Fitting a minibinder to a Burkholderiaceae SH3 domain-containing protein

A surface that mixes hydrophobic and charged side chains poses a chemical problem: a binder must cover the oily patches without stranding the nearby charges away from water or a partner. Our target, an SH3 domain-containing protein from Burkholderiaceae, presents such a site, built mostly from strands and loops.

Target sequence: MLTGATFSTSAKNNTLSVDSAGSIKFCRNKSDCEIVTPTGELKSAIDDGYENLSIVEIYKNGNQEIAATSAGGCSRFFSFDQAIHVFSALNVGAGKDICNYKIDGKYLTSAYKLDSKQHEDVYELKNGTYHLVLSDVCVGCDQVSRSIYRDGQLSEKLLVTSEIKYTQRQPVTSLVATDKAWLFAEASNASRTEMYLVKGDKVQLLEFNDADGLWYFVRYLSKKNGPILKWVKCESLAICK

Starting minibinder, with 75 residues and three helices: GKFYSKSDDDLTPEEIKELGEELAEFLFYSIPGLYPDPENRALAEKQAREMLSDEAFEIFLEKLDKKVEEYEAER

In silico complex, binder last:
């Protein structure tokens, strides 16, 4: 006879738990509990290999959710409607699994490997919904490629430093190291413009390109011409010395 | 030192405003946690001071404060 129930109560509050046998238990109070069978979307996720179930509070609103986690550490999340006994999939990652997730206040992070590069995606909880706000690619590299999202759209790209925590990574800058650093329209010698920077000018580094030589896409704030966004050869920058 | 300039005159008030505001918006979104973390705020200010004239920097501070205020109002 199986009697192993893990039971967490806040007296007189509805609770979800997962017992030692992996069964989902719903309690309306300490003495009114039932085992709830995974059906629908939750059952489909379990059948797809998301077999490790746990209780989470992903939305910071006092409600509990079920996380179904695969052996690879990627999770899908489900709400439970106690009135109709239905598990509904939550669209936390806008159609993406949230992998190796961490919650820090209103921020949720997903860390995964794709195409031999480590990724970290950061979602912000706003008005009850998580929204992607940044994505870091090549985490652990000397320079990390960061994409910033606003209103679901890519807004900016920049290079950031390699700190382990995404909140500590800083925009990468460099001084121009050569007497003259030509600015290019593309990462290509054929695209040289009539503009150049001089030694001691400071630029933000936005992108790197090594397909045909070593290049940085940079932002330079010209006091006379406003923001300039152009390519510059790595060899012209102090960071490449 | 650029060969390319708008003559010897200073930037127009609107150009100064654009520089300050554009950088504030860029850094606000580029450094997560800027608005609740005084260390990140200080780093953003240091970078902006290195890149902007005094006048454009004051615009930067005003815009950054406004972005933080709007964010706090949406919480």
């Amino acid at each position: 006879m199986l009697t192993g129930a893990t039971f967490s109560t806040s007296a007189k509050n509805n609770t979800l738990s997962v017992d030692s046998a992996g069964s989902i238990k719903f309690c309306r109070n300490k003495s009114d509990c039932e085992i709830v069978t995974p059906t629908g979307e939750l059952k489909s996720a379990i059948d797809d290999g998301y077999e490790n179930l746990s209780i989470v509070e992903i939305y910071k609103n006092g409600n509990q959710e079920i996380a179904a986690t695969s052996a690879g550490g990627c999770s899908r999340f489900f709400s439970f409607d106690q009135a109709i006994h239905v598990f509904s999939a939550l669209n936390v990652g806008a159609g993406k699994d949230i992998c190796n997730y961490k919650i820090d206040g209103k921020y949720l992070t997903s860390a995964y490997k794709l195409d031999s590069k480590q990724h970290e995606d950061v979602y912000e909880l706003k008005n009850g919904t998580y929204h992607l706000v940044l994505s870091d690619v090549c985490v652990g590299c000397d320079q990390v490629s960061r994409s910033i999202y606003r209103d679901g759209q890519l807004s900016e790209k920049l290079l950031v430093t390699s700190e382990i925590k995404y909140t500590q990574r800083q925009p990468v800058t460099s001084l121009v190291a050569t007497d003259k650093a030509w600015l290019f329209a593309e990462a290509s010698n054929a695209s040289r413009t009539e503009m150049y920077l001089v030694k001691g000018d400071k630029v933000q580094l936005l992108e790197f390109n090594d397909a045909d030589g070593l290049w940085y896409f940079v932002r330079y704030l010209s006091k006379k011409n406003g923001p300039i966004l152009k390519w510059v050869k790595c060899e012209s920058l102090a960071i490449c010395k | 030192g650029k060969f390319y300039s708008k003559s010897d005159d200073d930037l127009t008030p609107e150009e100064i405003k654009e520089l300050g505001e554009e950088l504030a918006e860029f850094l606000f979104y580029s450094i997560p946690g800027l608005y609740p973390d005084p260390e990140n705020r200080a780093l953003a200010e240091k970078q902006a001071r290195e890149m902007l004239s005094d006048e454009a920097f004051e615009i930067f501070l005003e815009k950054l404060d406004k972005k933080v205020e709007e964010y706090e109002a949406e919480r």

Every structure and binding outcome here comes from computation, and none is measured. Each mutant changes one binder residue in the best design so far and is compared with that design.

Begin with F26→E in helix 1, where the phenylalanine rests against target E156, L158, Q204, L206 and R219. With this mutation, predicted affinity falls. The mutant cannot be placed reliably on the target, so its contacts are unknown. A short, charged side chain probably cannot replace the ring's broad packing surface.

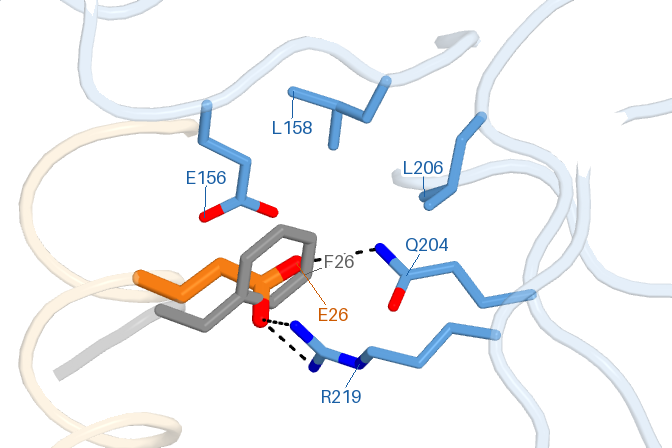
F26→E, with the old side chain in gray, the new one in orange, and target E156, L158, Q204, L206 and R219 in blue. Only one of the repeated predictions is pictured each time, with dashes for its possible hydrogen bonds; the description keeps to bonds found in a majority of the models.

F26→Q replaces the same ring, at the same patch, with a neutral amide. The predicted effect is weaker binding, and again no dependable pose emerges. Since glutamine is uncharged, the lost ring seems to explain both results better than charge alone does.

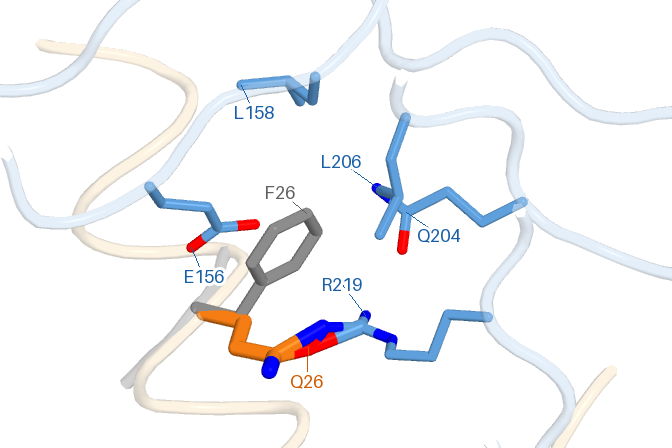
F26→Q beside target E156, L158, Q204, L206 and R219.

Y4→N alters the binder's opening loop, where the tyrosine lies against target M195 and N225. The predicted outcome is essentially unchanged affinity, so Y4 stays. The asparagine only grazes N225, suggesting that this ring's contacts contribute little.

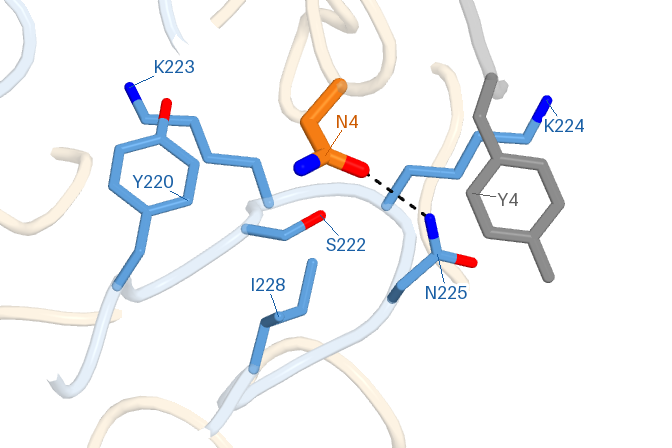
Y4→N near target K224, N225 and I228, with the old binder overlaid on the new pose.

L43→A shortens a helix 2 side chain that leans on target Q170. Predicted affinity rises sharply, and this mutant becomes the best design so far. Alanine hardly reaches Q170, while binder L11 gains contact with target N225 and binder Y4 loses target M195. Perhaps leucine crowds the polar glutamine, and trimming it lets the binder settle better.

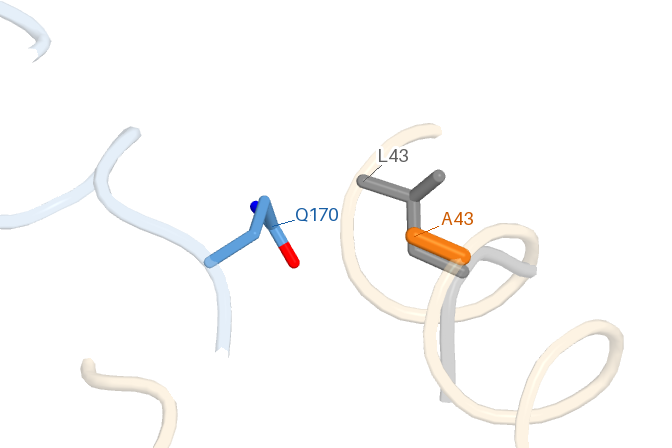
L43→A beside target Q170.

L27→H changes a helix 1 leucine that only brushes target P171 and Q204. The expected effect is weaker binding. Histidine touches them just as lightly, but binder Q47 trades its hydrogen bond with Q204 for one with the P171 backbone, and binder L19 loses target P227. The polar ring may do its harm by unsettling other contacts.

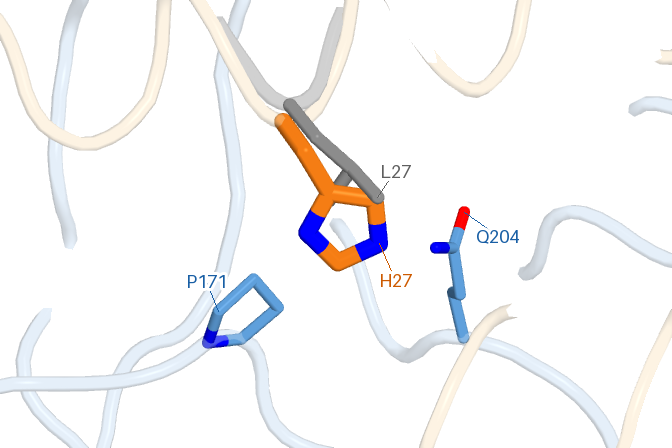
L27→H beside target P171 and Q204.

I31→S puts a small hydroxyl side chain in the loop after helix 1, where isoleucine meets target P171. The prediction is a large loss of affinity. Serine hydrogen-bonds to the backbone of target R169, the pose shifts, and binder L11 loses target K223, K224 and N225. The new polar contacts apparently do not repay the lost packing.

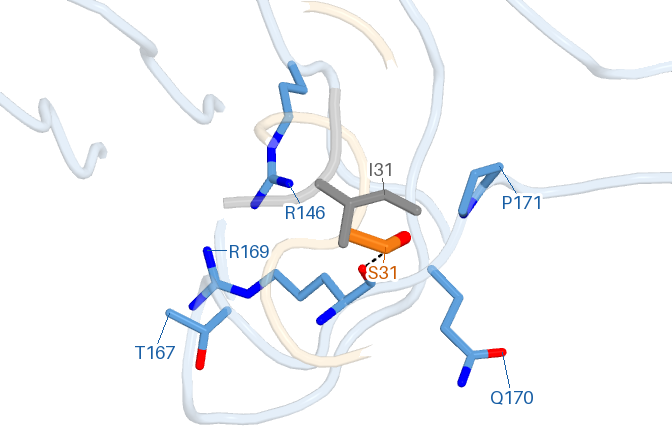
I31→S near target R169, Q170 and P171.

F26→Y adds a hydroxyl to the ring that now sits against target E156, L158 and R219. Computed affinity drops steeply, and the mutant has no trustworthy placement. Taken with the glutamate and glutamine mutants, this suggests that the site prefers a wholly nonpolar ring, with no room or partner for a polar tip.

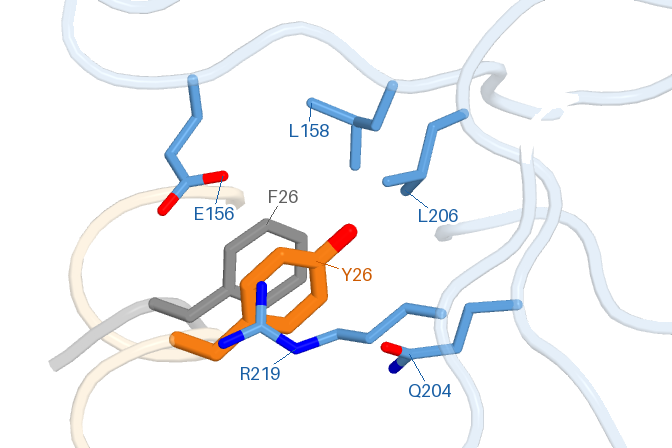
F26→Y beside target E156, L158, Q204, L206 and R219.

L11→F enlarges a loop leucine lying along target K223, K224 and N225. Binding is expected to become much weaker. The modelled complex is too uncertain to show why, though a rigid ring may not fit where leucine nestles against the lysines.

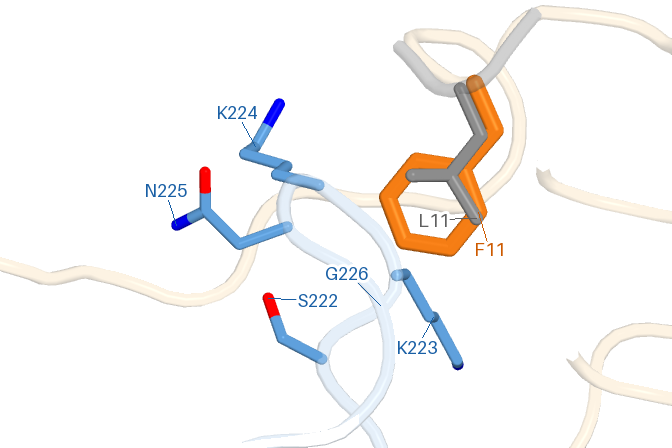
L11→F near target K223, K224 and N225, with the mutant overlaid on the earlier design's pose.

E74→R reverses a charge in helix 3, where the glutamate currently makes only glancing contact with target K126. The predicted outcome is about the same affinity, and E74 stays. Arginine lands near the like charges of target K106 and K126, but so close to the binder's end, water and flexibility probably soften the repulsion.

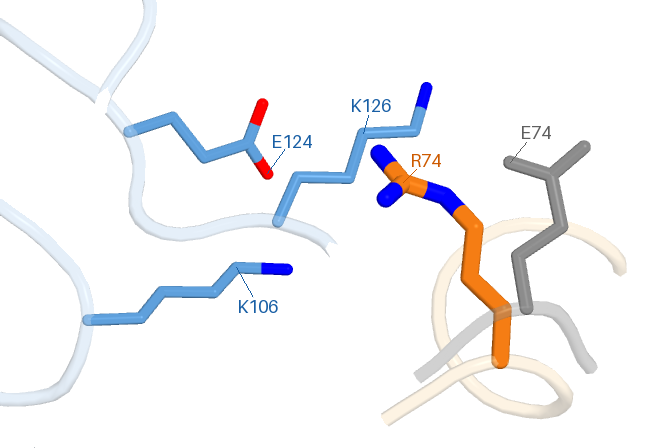
E74→R near target K106, E124 and K126.

P36→D replaces a loop proline that has no consistent contact with the target. Predicted affinity rises, so the mutation is carried forward alongside A43. Aspartate has no consistent partner in this mutant either, so contacts do not explain the gain. A freer backbone or the extra negative charge might contribute.

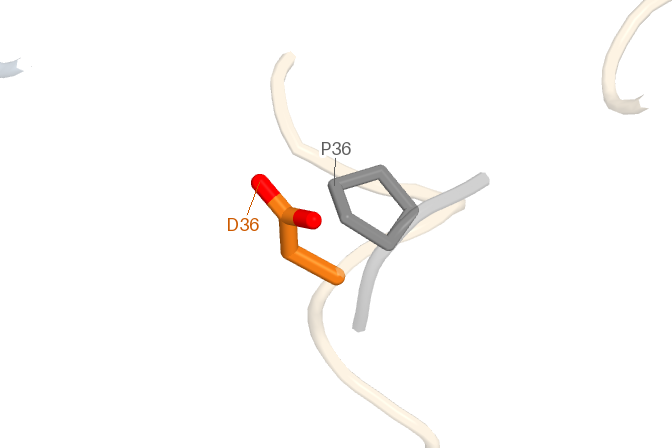
P36→D, with no target residue close enough to draw.

M51→Q swaps in a polar side chain of similar length in helix 2, where methionine presses on target Q204 and L221. The predicted effect is much weaker binding. Glutamine keeps L221 but loses Q204, and binder E50 stops packing against target K202. An amide is costlier to pull from water than a thioether, which may make it a poor match here.

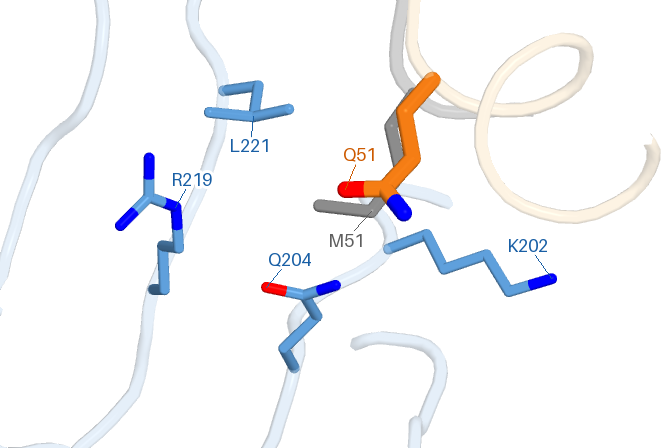
M51→Q among target K202, Q204, R219 and L221.

Y35→E places an acid where a loop tyrosine just skims target Y107. The predicted outcome is a gain of affinity, and E35 joins D36 and A43 in the best design so far. The glutamate forms a salt bridge with target K106, and binder P32 gains contact with target T167. A complementary charge seems more useful here than a mostly idle ring.

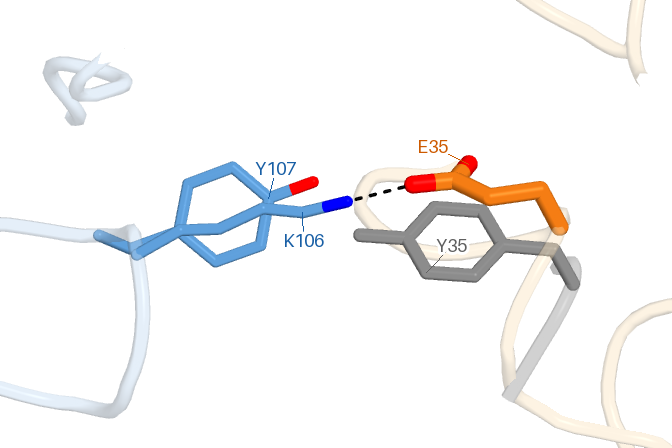
Y35→E beside target K106 and Y107.

S30→F adds bulk at the end of helix 1, where serine touches target L158 and makes a backbone hydrogen bond to target R146. Modelled affinity falls a long way, and no reliable arrangement of the complex emerges. Where the backbone comes this close to the target, there is probably no space for a ring.

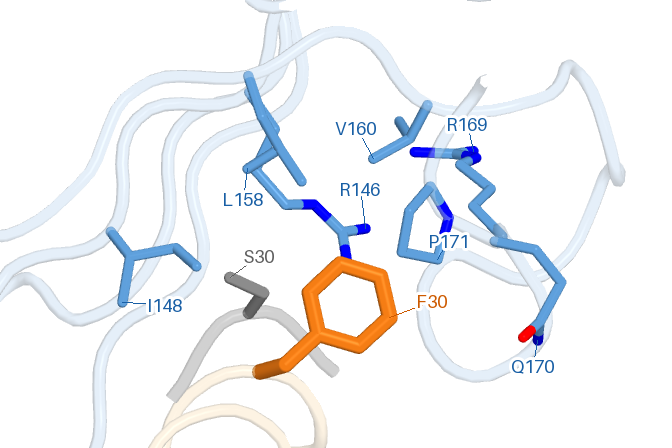
S30→F near target R146, I148, L158 and P171.

P32→I changes a loop proline tucked among target Y107, L134, Y166 and T167. Binding is expected to be neither stronger nor weaker, so proline stays. Isoleucine touches the same residues, suggesting that this patch accepts another nonpolar side chain without needing proline's backbone constraint.

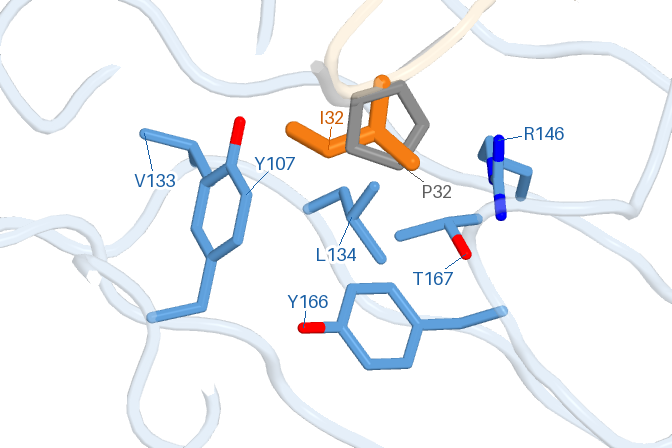
P32→I among target Y107, L134, Y166 and T167.

G1→Y gives a large side chain to the binder's first residue, which has no lasting target contact. The prediction is no real change in affinity, and glycine stays. Tyrosine reaches target M195, L197, Y220 and I228 and makes a backbone hydrogen bond to target D201, while binder K2 replaces binder F3 against target Y196. The cost of ordering a loose terminus may cancel the added contacts.

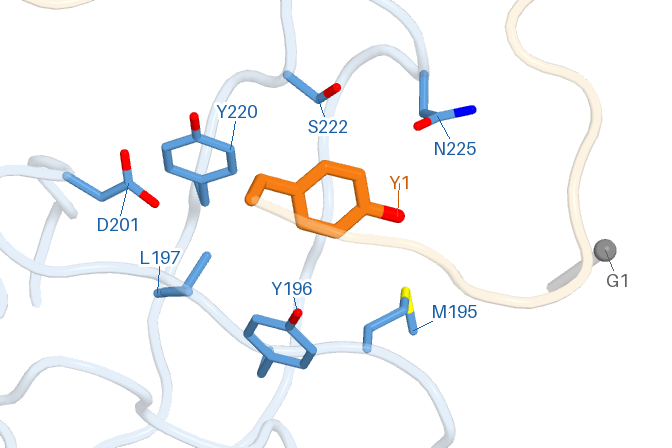
G1→Y near target M195, L197, D201 and Y220, with the old binder overlaid on the new pose.

P32→N puts an amide where proline contacts target Y107, L134, Y166 and T167. Predicted affinity falls sharply, and asparagine retains only Y166. Given that isoleucine is tolerated, what matters here is probably nonpolar surface that fills the patch.

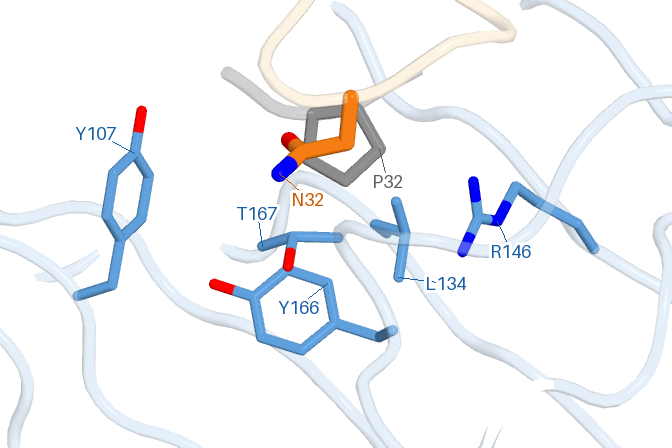
P32→N among target Y107, L134, R146, Y166 and T167.

The best design overall carries Y35→E, P36→D and L43→A, and is predicted to bind far better than the starting design.

Final sequence: GKFYSKSDDDLTPEEIKELGEELAEFLFYSIPGLEDDPENRAAAEKQAREMLSDEAFEIFLEKLDKKVEEYEAER

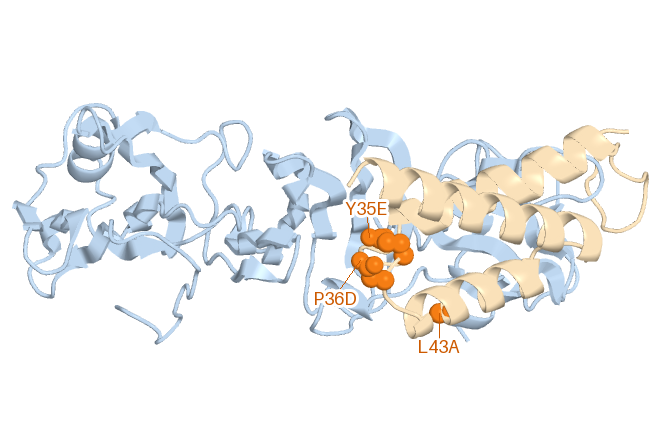
The final complex, with the target in pale blue, the binder in pale orange, and the side chains changed by Y35→E, P36→D and L43→A as orange spheres.

Against this target, the predictions favor a well-fitted set of nonpolar binder side chains: phenylalanine at 26 against target L158 and R219, isoleucine at 31 on target P171, proline or isoleucine at 32 by target L134 and Y166, methionine at 51 on target L221, and leucine at 11 along target K223 and K224. They favor small residues at binder positions 30 and 43. They also favor acids at 35 and 36, both of which form salt bridges with target K106 in the final model.

Binder positions 1, 4 and 74 appear tolerant of the mutations tried. The changes to avoid, on these predictions, are polar groups at 26, 27, 31, 32 and 51, and aromatic bulk at 11 and 30.